The surface this nanobody covers is almost entirely helical, with charged side chains set among leucines, methionines and a tyrosine. It belongs to a TetR family transcriptional regulator from Pseudomonadota. None of the binders here has been made or tested, so every structure and every effect on binding is computed.

The target sequence is: MSDEPTLRADAQKNRVLILSAAEELFLKKGAGVALEEVAKKAGVGIGTLYRRFPTREALFAATSNERFLTLAEKSRMRDAELNPGAAVRMFLEELATYTSTYQSLAASIGTFIKCGTPGCNAITAEGHRLLQRGQEAGTIRRDVTFEDFIYVITAISFAIESGQASQSRIGHLVDLFLNGIAVKAVI

The starting nanobody is: QVQLVESGGGLVQAGGSLRLSCAASGFTISLFYMAWFRRAPGKEREFVAAIYGDVPITYYTDSVKGRFTISRDHAKNTVSLQMNSLRPEDTAVYYCARALSPASIYSADLAGYWGQGTRVTVSA

Numbering runs sequentially along each chain, without an antibody scheme. Each step makes replacements in the binding loops (CDR1, CDR2 and CDR3) of the template, meaning the best nanobody so far.

Q: What do V55L in CDR2 and P102L in CDR3 do to the starting design?

A: The modelled interaction gets stronger, and the variant becomes the template. Both original residues only graze the target. L55 now lies against target R67, L71, E94, T97 and Y98, while L102 meets target E93, I170 and G171 and forms a backbone hydrogen bond to E93.

Leucine reaches farther than valine and has the backbone NH that proline lacks, so either replacement could help. The whole pose also shifts, adding a hydrogen bond from binder Y33 to target E93.

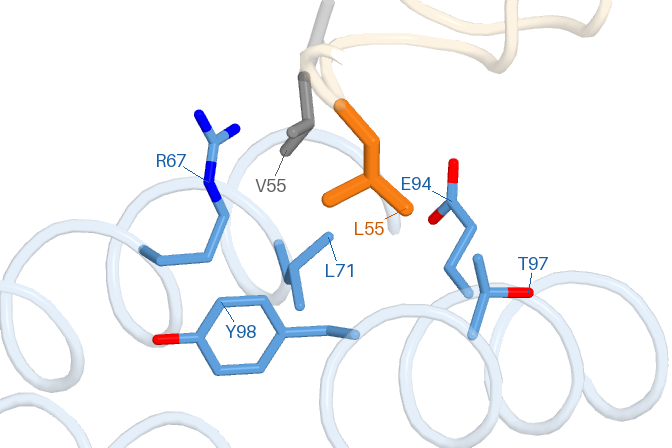
V55L near target R67, L71, E94, T97 and Y98, with the old binder laid onto the new pose (old side chain gray, new orange, target blue). The close-ups each come from a single predicted structure, whose polar contacts are dashed; the text goes by what most predictions agree on, which may be fewer bonds.

Q: How do Y33R in CDR1 and R98N in CDR3 fare?

A: Predicted affinity decreases sharply. In the template, Y33 rests on target M90 and hydrogen-bonds to target E93, and binder R98 forms a salt bridge with target E81. The variant cannot be placed reliably, perhaps because it gives up both the ring and that charge pair.

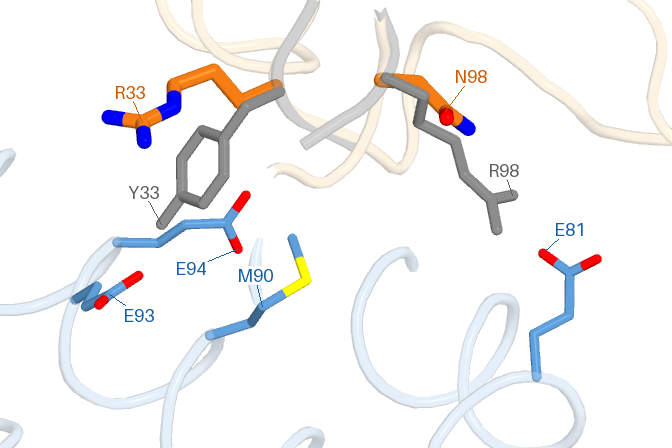
Y33R and R98N laid onto the earlier pose, near target E81, M90, E93 and E94.

Q: What about Y52R and Y59F, both in CDR2?

A: They are predicted to impair binding severely. Binder Y52 had lain against target T97, and binder Y59 had hydrogen-bonded to target Q167. Phenylalanine lacks the hydroxyl and arginine trades a ring for a flexible charge, but with no dependable pose, neither can be singled out.

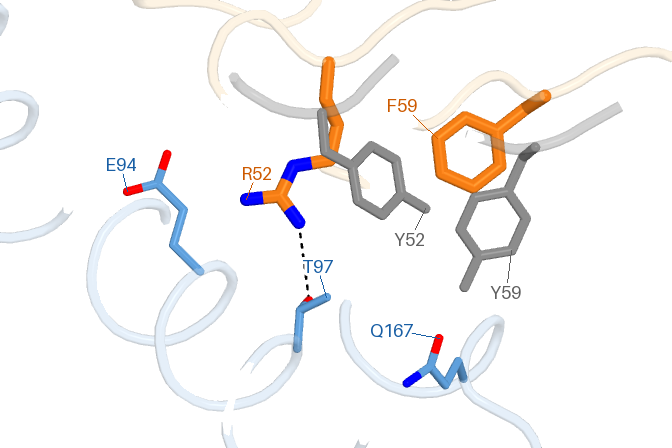
Y52R and Y59F with target E94, T97 and Q167.

Q: What happens when CDR2 takes Y52D and L55I?

A: The modelled interaction gets much weaker, and no clear pose emerges. Aspartate removes the ring beside target T97 and may put a negative charge near target E94. Isoleucine keeps binder position 55 hydrophobic, so the aspartate seems the likelier problem.

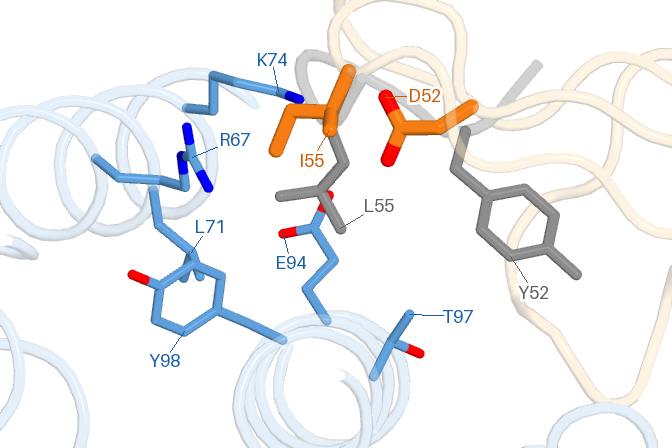
Y52D and L55I among target R67, L71, K74, E94, T97 and Y98.

Q: And D54K with L55V, in the same loop?

A: This pair is predicted to be very harmful. Binder D54 forms a salt bridge with target R67, which a lysine would be expected to repel. Valine also shortens the well-packed binder L55. Both explanations are inferences, since the variant's placement is uncertain.

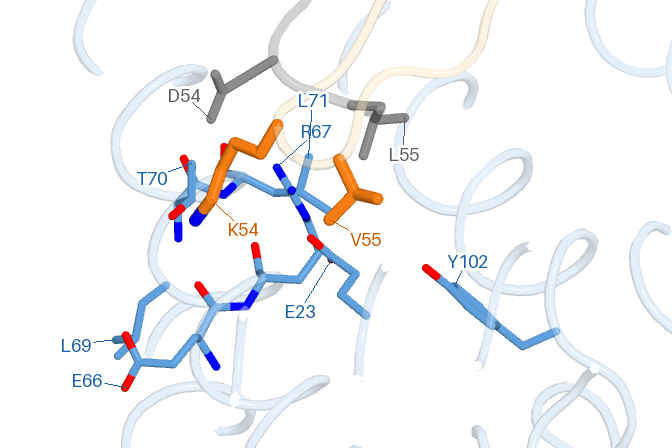
D54K and L55V laid onto the earlier pose, near target E23, R67, T70 and L71.

Q: How does CDR3 respond to L100V and Y106F?

A: Predicted affinity increases, and both replacements join the template. Binder V100 sits against target L82 just as the leucine did, and binder position 106 only brushes target S168 with either ring. Elsewhere, binder I57 regains a contact with target L27 that the first step removed. The local contacts do not explain the gain.

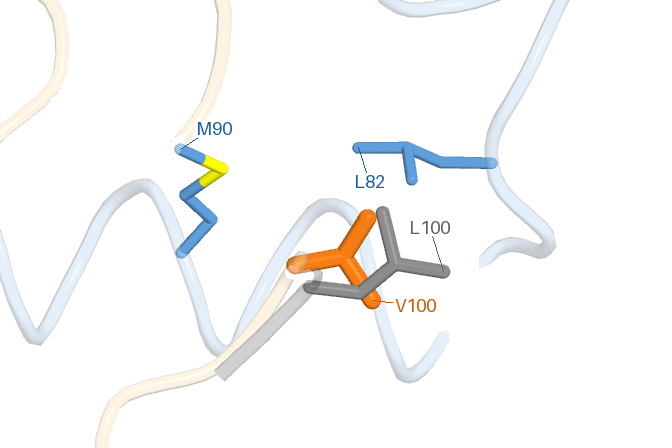
L100V beside target L82 and M90.

Q: What comes of pairing Y52N with L55I in CDR2?

A: The pair is predicted to improve binding and is carried forward. In the outgoing template, Y52 touches and hydrogen-bonds to target T97, and binder L55 contacts target R67, E94 and T97. The new N52 makes little contact, while I55 nestles among target R67, L71, E94 and Y98.

A smaller neighbor may let the branched isoleucine settle in. The contrast with Y52D plus L55I suggests that a neutral residue suits position 52 better than an acid, although those steps use different templates.

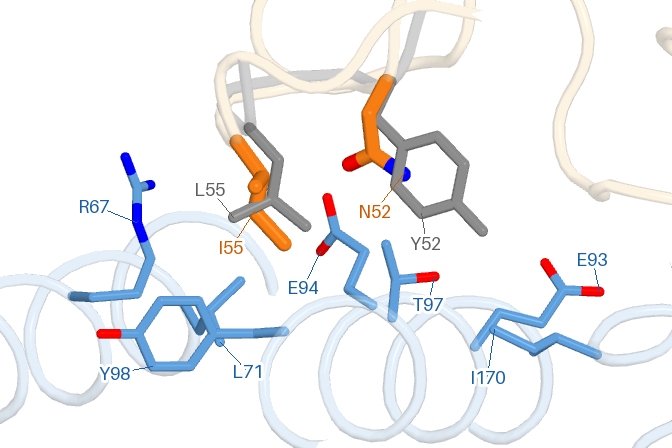
Y52N and L55I with target R67, L71, E94, T97 and Y98.

Q: Where do G26Y in CDR1 and S101H in CDR3 lead?

A: Predicted affinity falls steeply, with no trustworthy pose. In the template, G26 sits at the fringe near target E81, and binder S101 lies against target R89. Both replacements put a ring where a small residue was, so crowding is plausible.

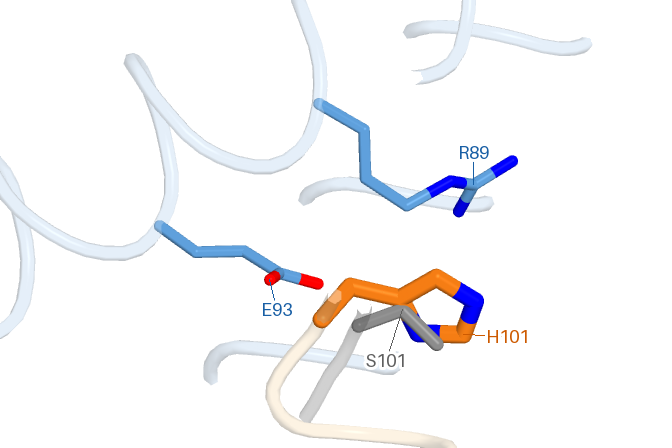
S101H laid onto the earlier pose, beside target R89 and E93.

Q: What is the effect of D54E in CDR2 with L102K in CDR3?

A: The modelled interaction becomes far weaker, and the binder's position is unresolved. Binder D54 had bridged target R67 and K74, and glutamate may be too long for that arrangement despite its matching charge. Lysine brings a charge to the spot where binder L102 had packed against target E93, I170 and G171. Either could be responsible.

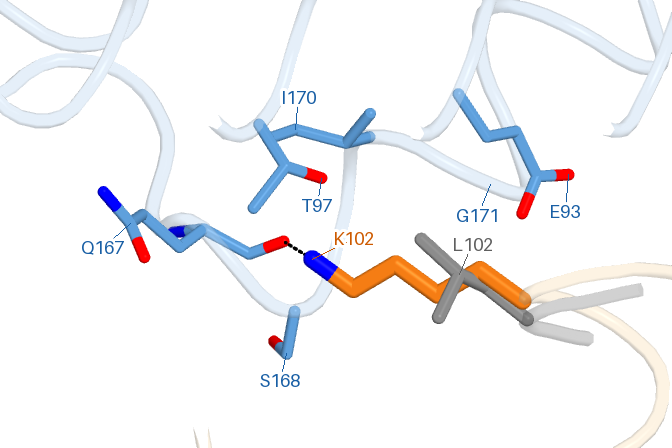
L102K near target E93, I170 and G171.

Q: How about F32V in CDR1 and G53R in CDR2?

A: Together they are predicted to be very harmful. Valine removes the binder ring that lies on target R78 and E81. Binder G53 only skims target E94, and although arginine could pair with that acid, it may not fit where glycine does. There is no reliable pose to check this against.

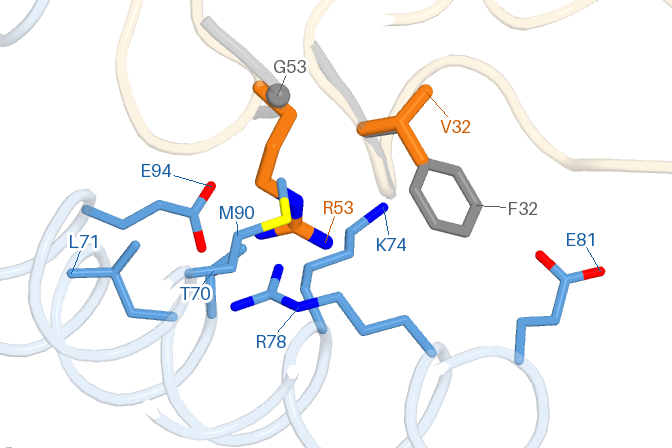
F32V and G53R laid onto the earlier pose, near target K74, R78, E81 and E94.

Q: What follows from L31W in CDR1 and L102T in CDR3?

A: Predicted binding is greatly impaired, and the complex has no convincing arrangement. Binder L31 fits against target K74 and M77, where tryptophan may be too bulky. Threonine is shorter and more polar than binder L102 and may fall short of target I170.

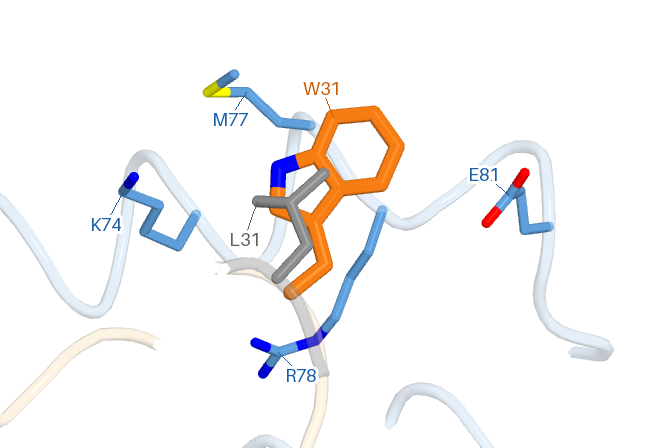
L31W laid onto the earlier pose, beside target K74, M77, R78 and E81.

Q: Suppose CDR1 takes G26S and Y33T?

A: Predicted affinity drops a long way. Neither new residue holds a steady contact, and binder I55 and V100 slip off target L71 and L82, respectively. Since binder G26 had little contact to lose, the likelier cause is removing the tyrosine from target M90 and E93.

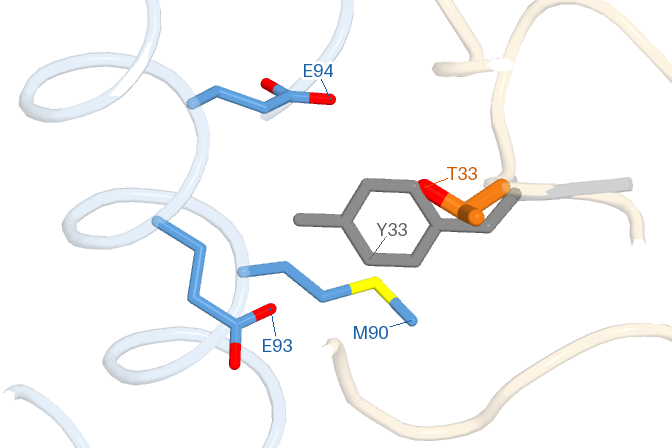
Y33T with target M90, E93 and E94.

Q: What do Y33G in CDR1 and S101V in CDR3 bring?

A: They greatly weaken the modelled interaction and leave the pose in doubt. Glycine has no side chain to offer target M90 or E93, and valine adds a nonpolar branch where serine had met target R89. Both may contribute.

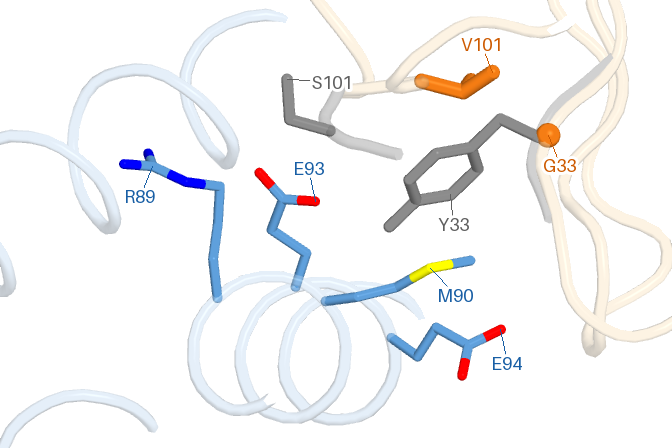
Y33G and S101V laid onto the earlier pose, near target R89, M90, E93 and E94.

Q: How do P56E in CDR2 and A103N in CDR3 compare with the template?

A: Predicted affinity decreases, though less drastically than in the previous step. Binder P56 had rested on target E23 and L27, whereas glutamate finds no lasting partner, possibly because E23 repels it. Binder N103 improves on alanine's glancing contact, touching target G171 and hydrogen-bonding to the backbone of target H172. However, binder I55 loses target L71 and E94, so the new bond apparently cannot offset the lost packing.

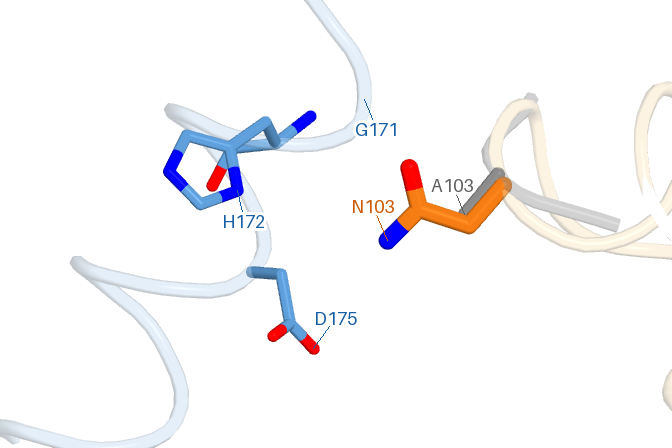
A103N beside target G171, H172 and D175.

Q: What about Y33F in CDR1 with I57S in CDR2?

A: The step is predicted to impair binding badly, and it yields no firm pose. Phenylalanine keeps the ring but lacks the hydroxyl for bonding to target E93. That may matter, although shrinking binder I57, which lightly touches target T97 and T101, could also play a part.

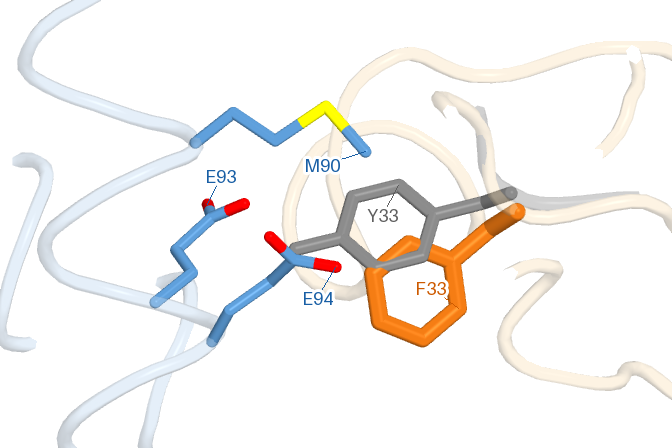
Y33F laid onto the earlier pose, with target M90, E93 and E94.

Q: And Y33L in CDR1 with Y59L in CDR2?

A: The modelled interaction gets much weaker. Neither leucine engages the target consistently, and binder I55 loses target L71 and E94. Binder Y59 had only grazed target T97, so the result hints that a hydrophobic side chain alone cannot do the job of binder Y33 at target M90 and E93.

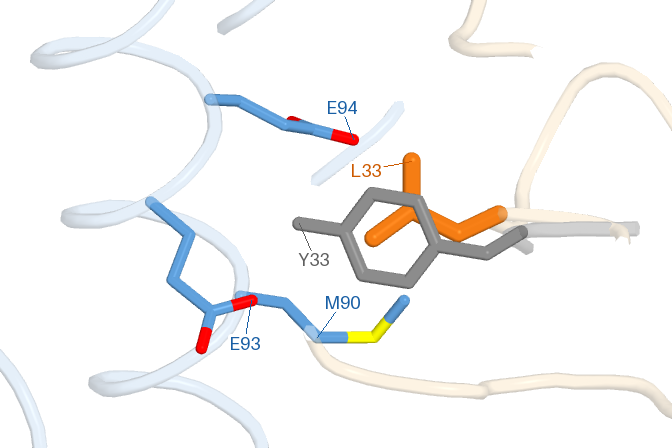
Y33L near target M90, E93 and E94.

Q: What results from Y33P in CDR1 and G53F in CDR2?

A: There is a large decrease in predicted affinity. Binder F53 does gain packing against target E94, but the proline hardly reaches target M90, and the hydrogen bond to target E93 is gone. Binder I55 loses target L71 and E94, perhaps displaced by the new ring.

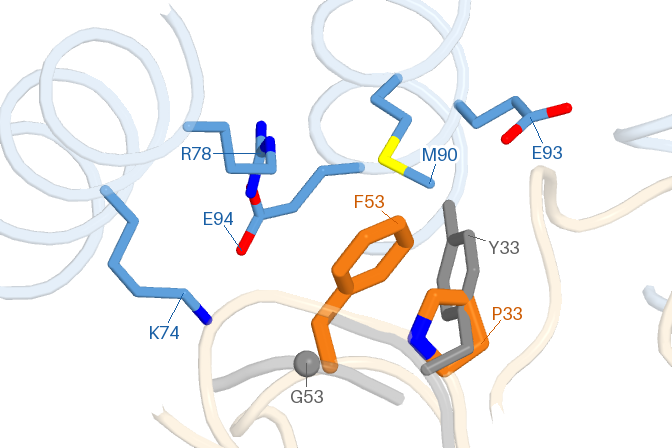
Y33P and G53F among target K74, R78, M90, E93 and E94.

Q: How does the template take G53R in CDR2 with L102Y in CDR3?

A: The combination is predicted to be highly harmful, with no credible pose. It adds bulk both near target E94 and where leucine fits against target E93, I170 and G171. Both steps containing G53R fare poorly, but neither isolates it.

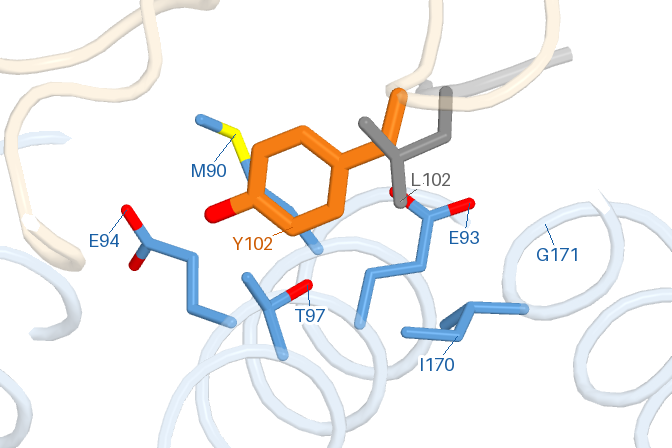
L102Y laid onto the earlier pose, near target E93, I170 and G171.

The best design overall is the template carrying Y52N, V55I, L100V, P102L and Y106F relative to the start. Its modelled interaction is far stronger than the starting nanobody's, and its interface is predicted with moderate confidence.

Its sequence is: QVQLVESGGGLVQAGGSLRLSCAASGFTISLFYMAWFRRAPGKEREFVAAINGDIPITYYTDSVKGRFTISRDHAKNTVSLQMNSLRPEDTAVYYCARAVSLASIFSADLAGYWGQGTRVTVSA

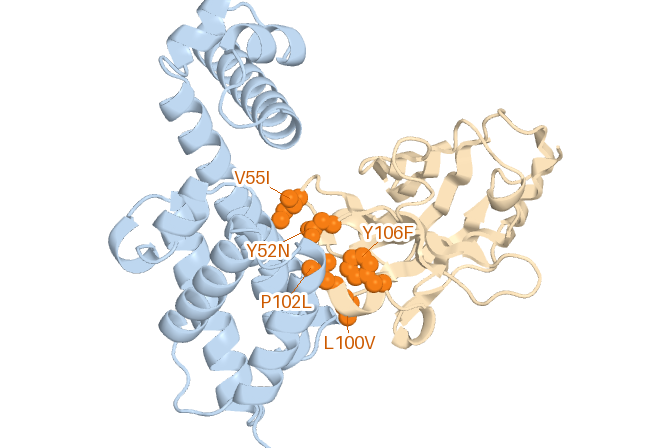
The final complex, with the target pale blue, the binder pale orange and side chains that differ from the start as orange spheres.

The predictions favor a binder that combines matched charges with medium-sized hydrophobic side chains. Binder D54 pairs with target R67 and K74, and binder R98 with target E81. Isoleucine or leucine at binder position 55 fills the patch around target R67 and E94, while leucine at binder position 102 covers target E93, I170 and G171. In CDR1, Y33 supplies a ring for target M90 and a hydroxyl for target E93, supported by packing from binder L31 and F32. Binder P56 and V100 add nonpolar contacts with target L27 and L82, respectively.

The predictions disfavor replacing binder Y33 or D54, putting a charge at binder position 52, 56 or 102, and enlarging binder G53 or S101. Because every step changes two residues, these are inferred preferences, best supported at Y33, where every variant lacking the tyrosine is predicted to bind far more weakly.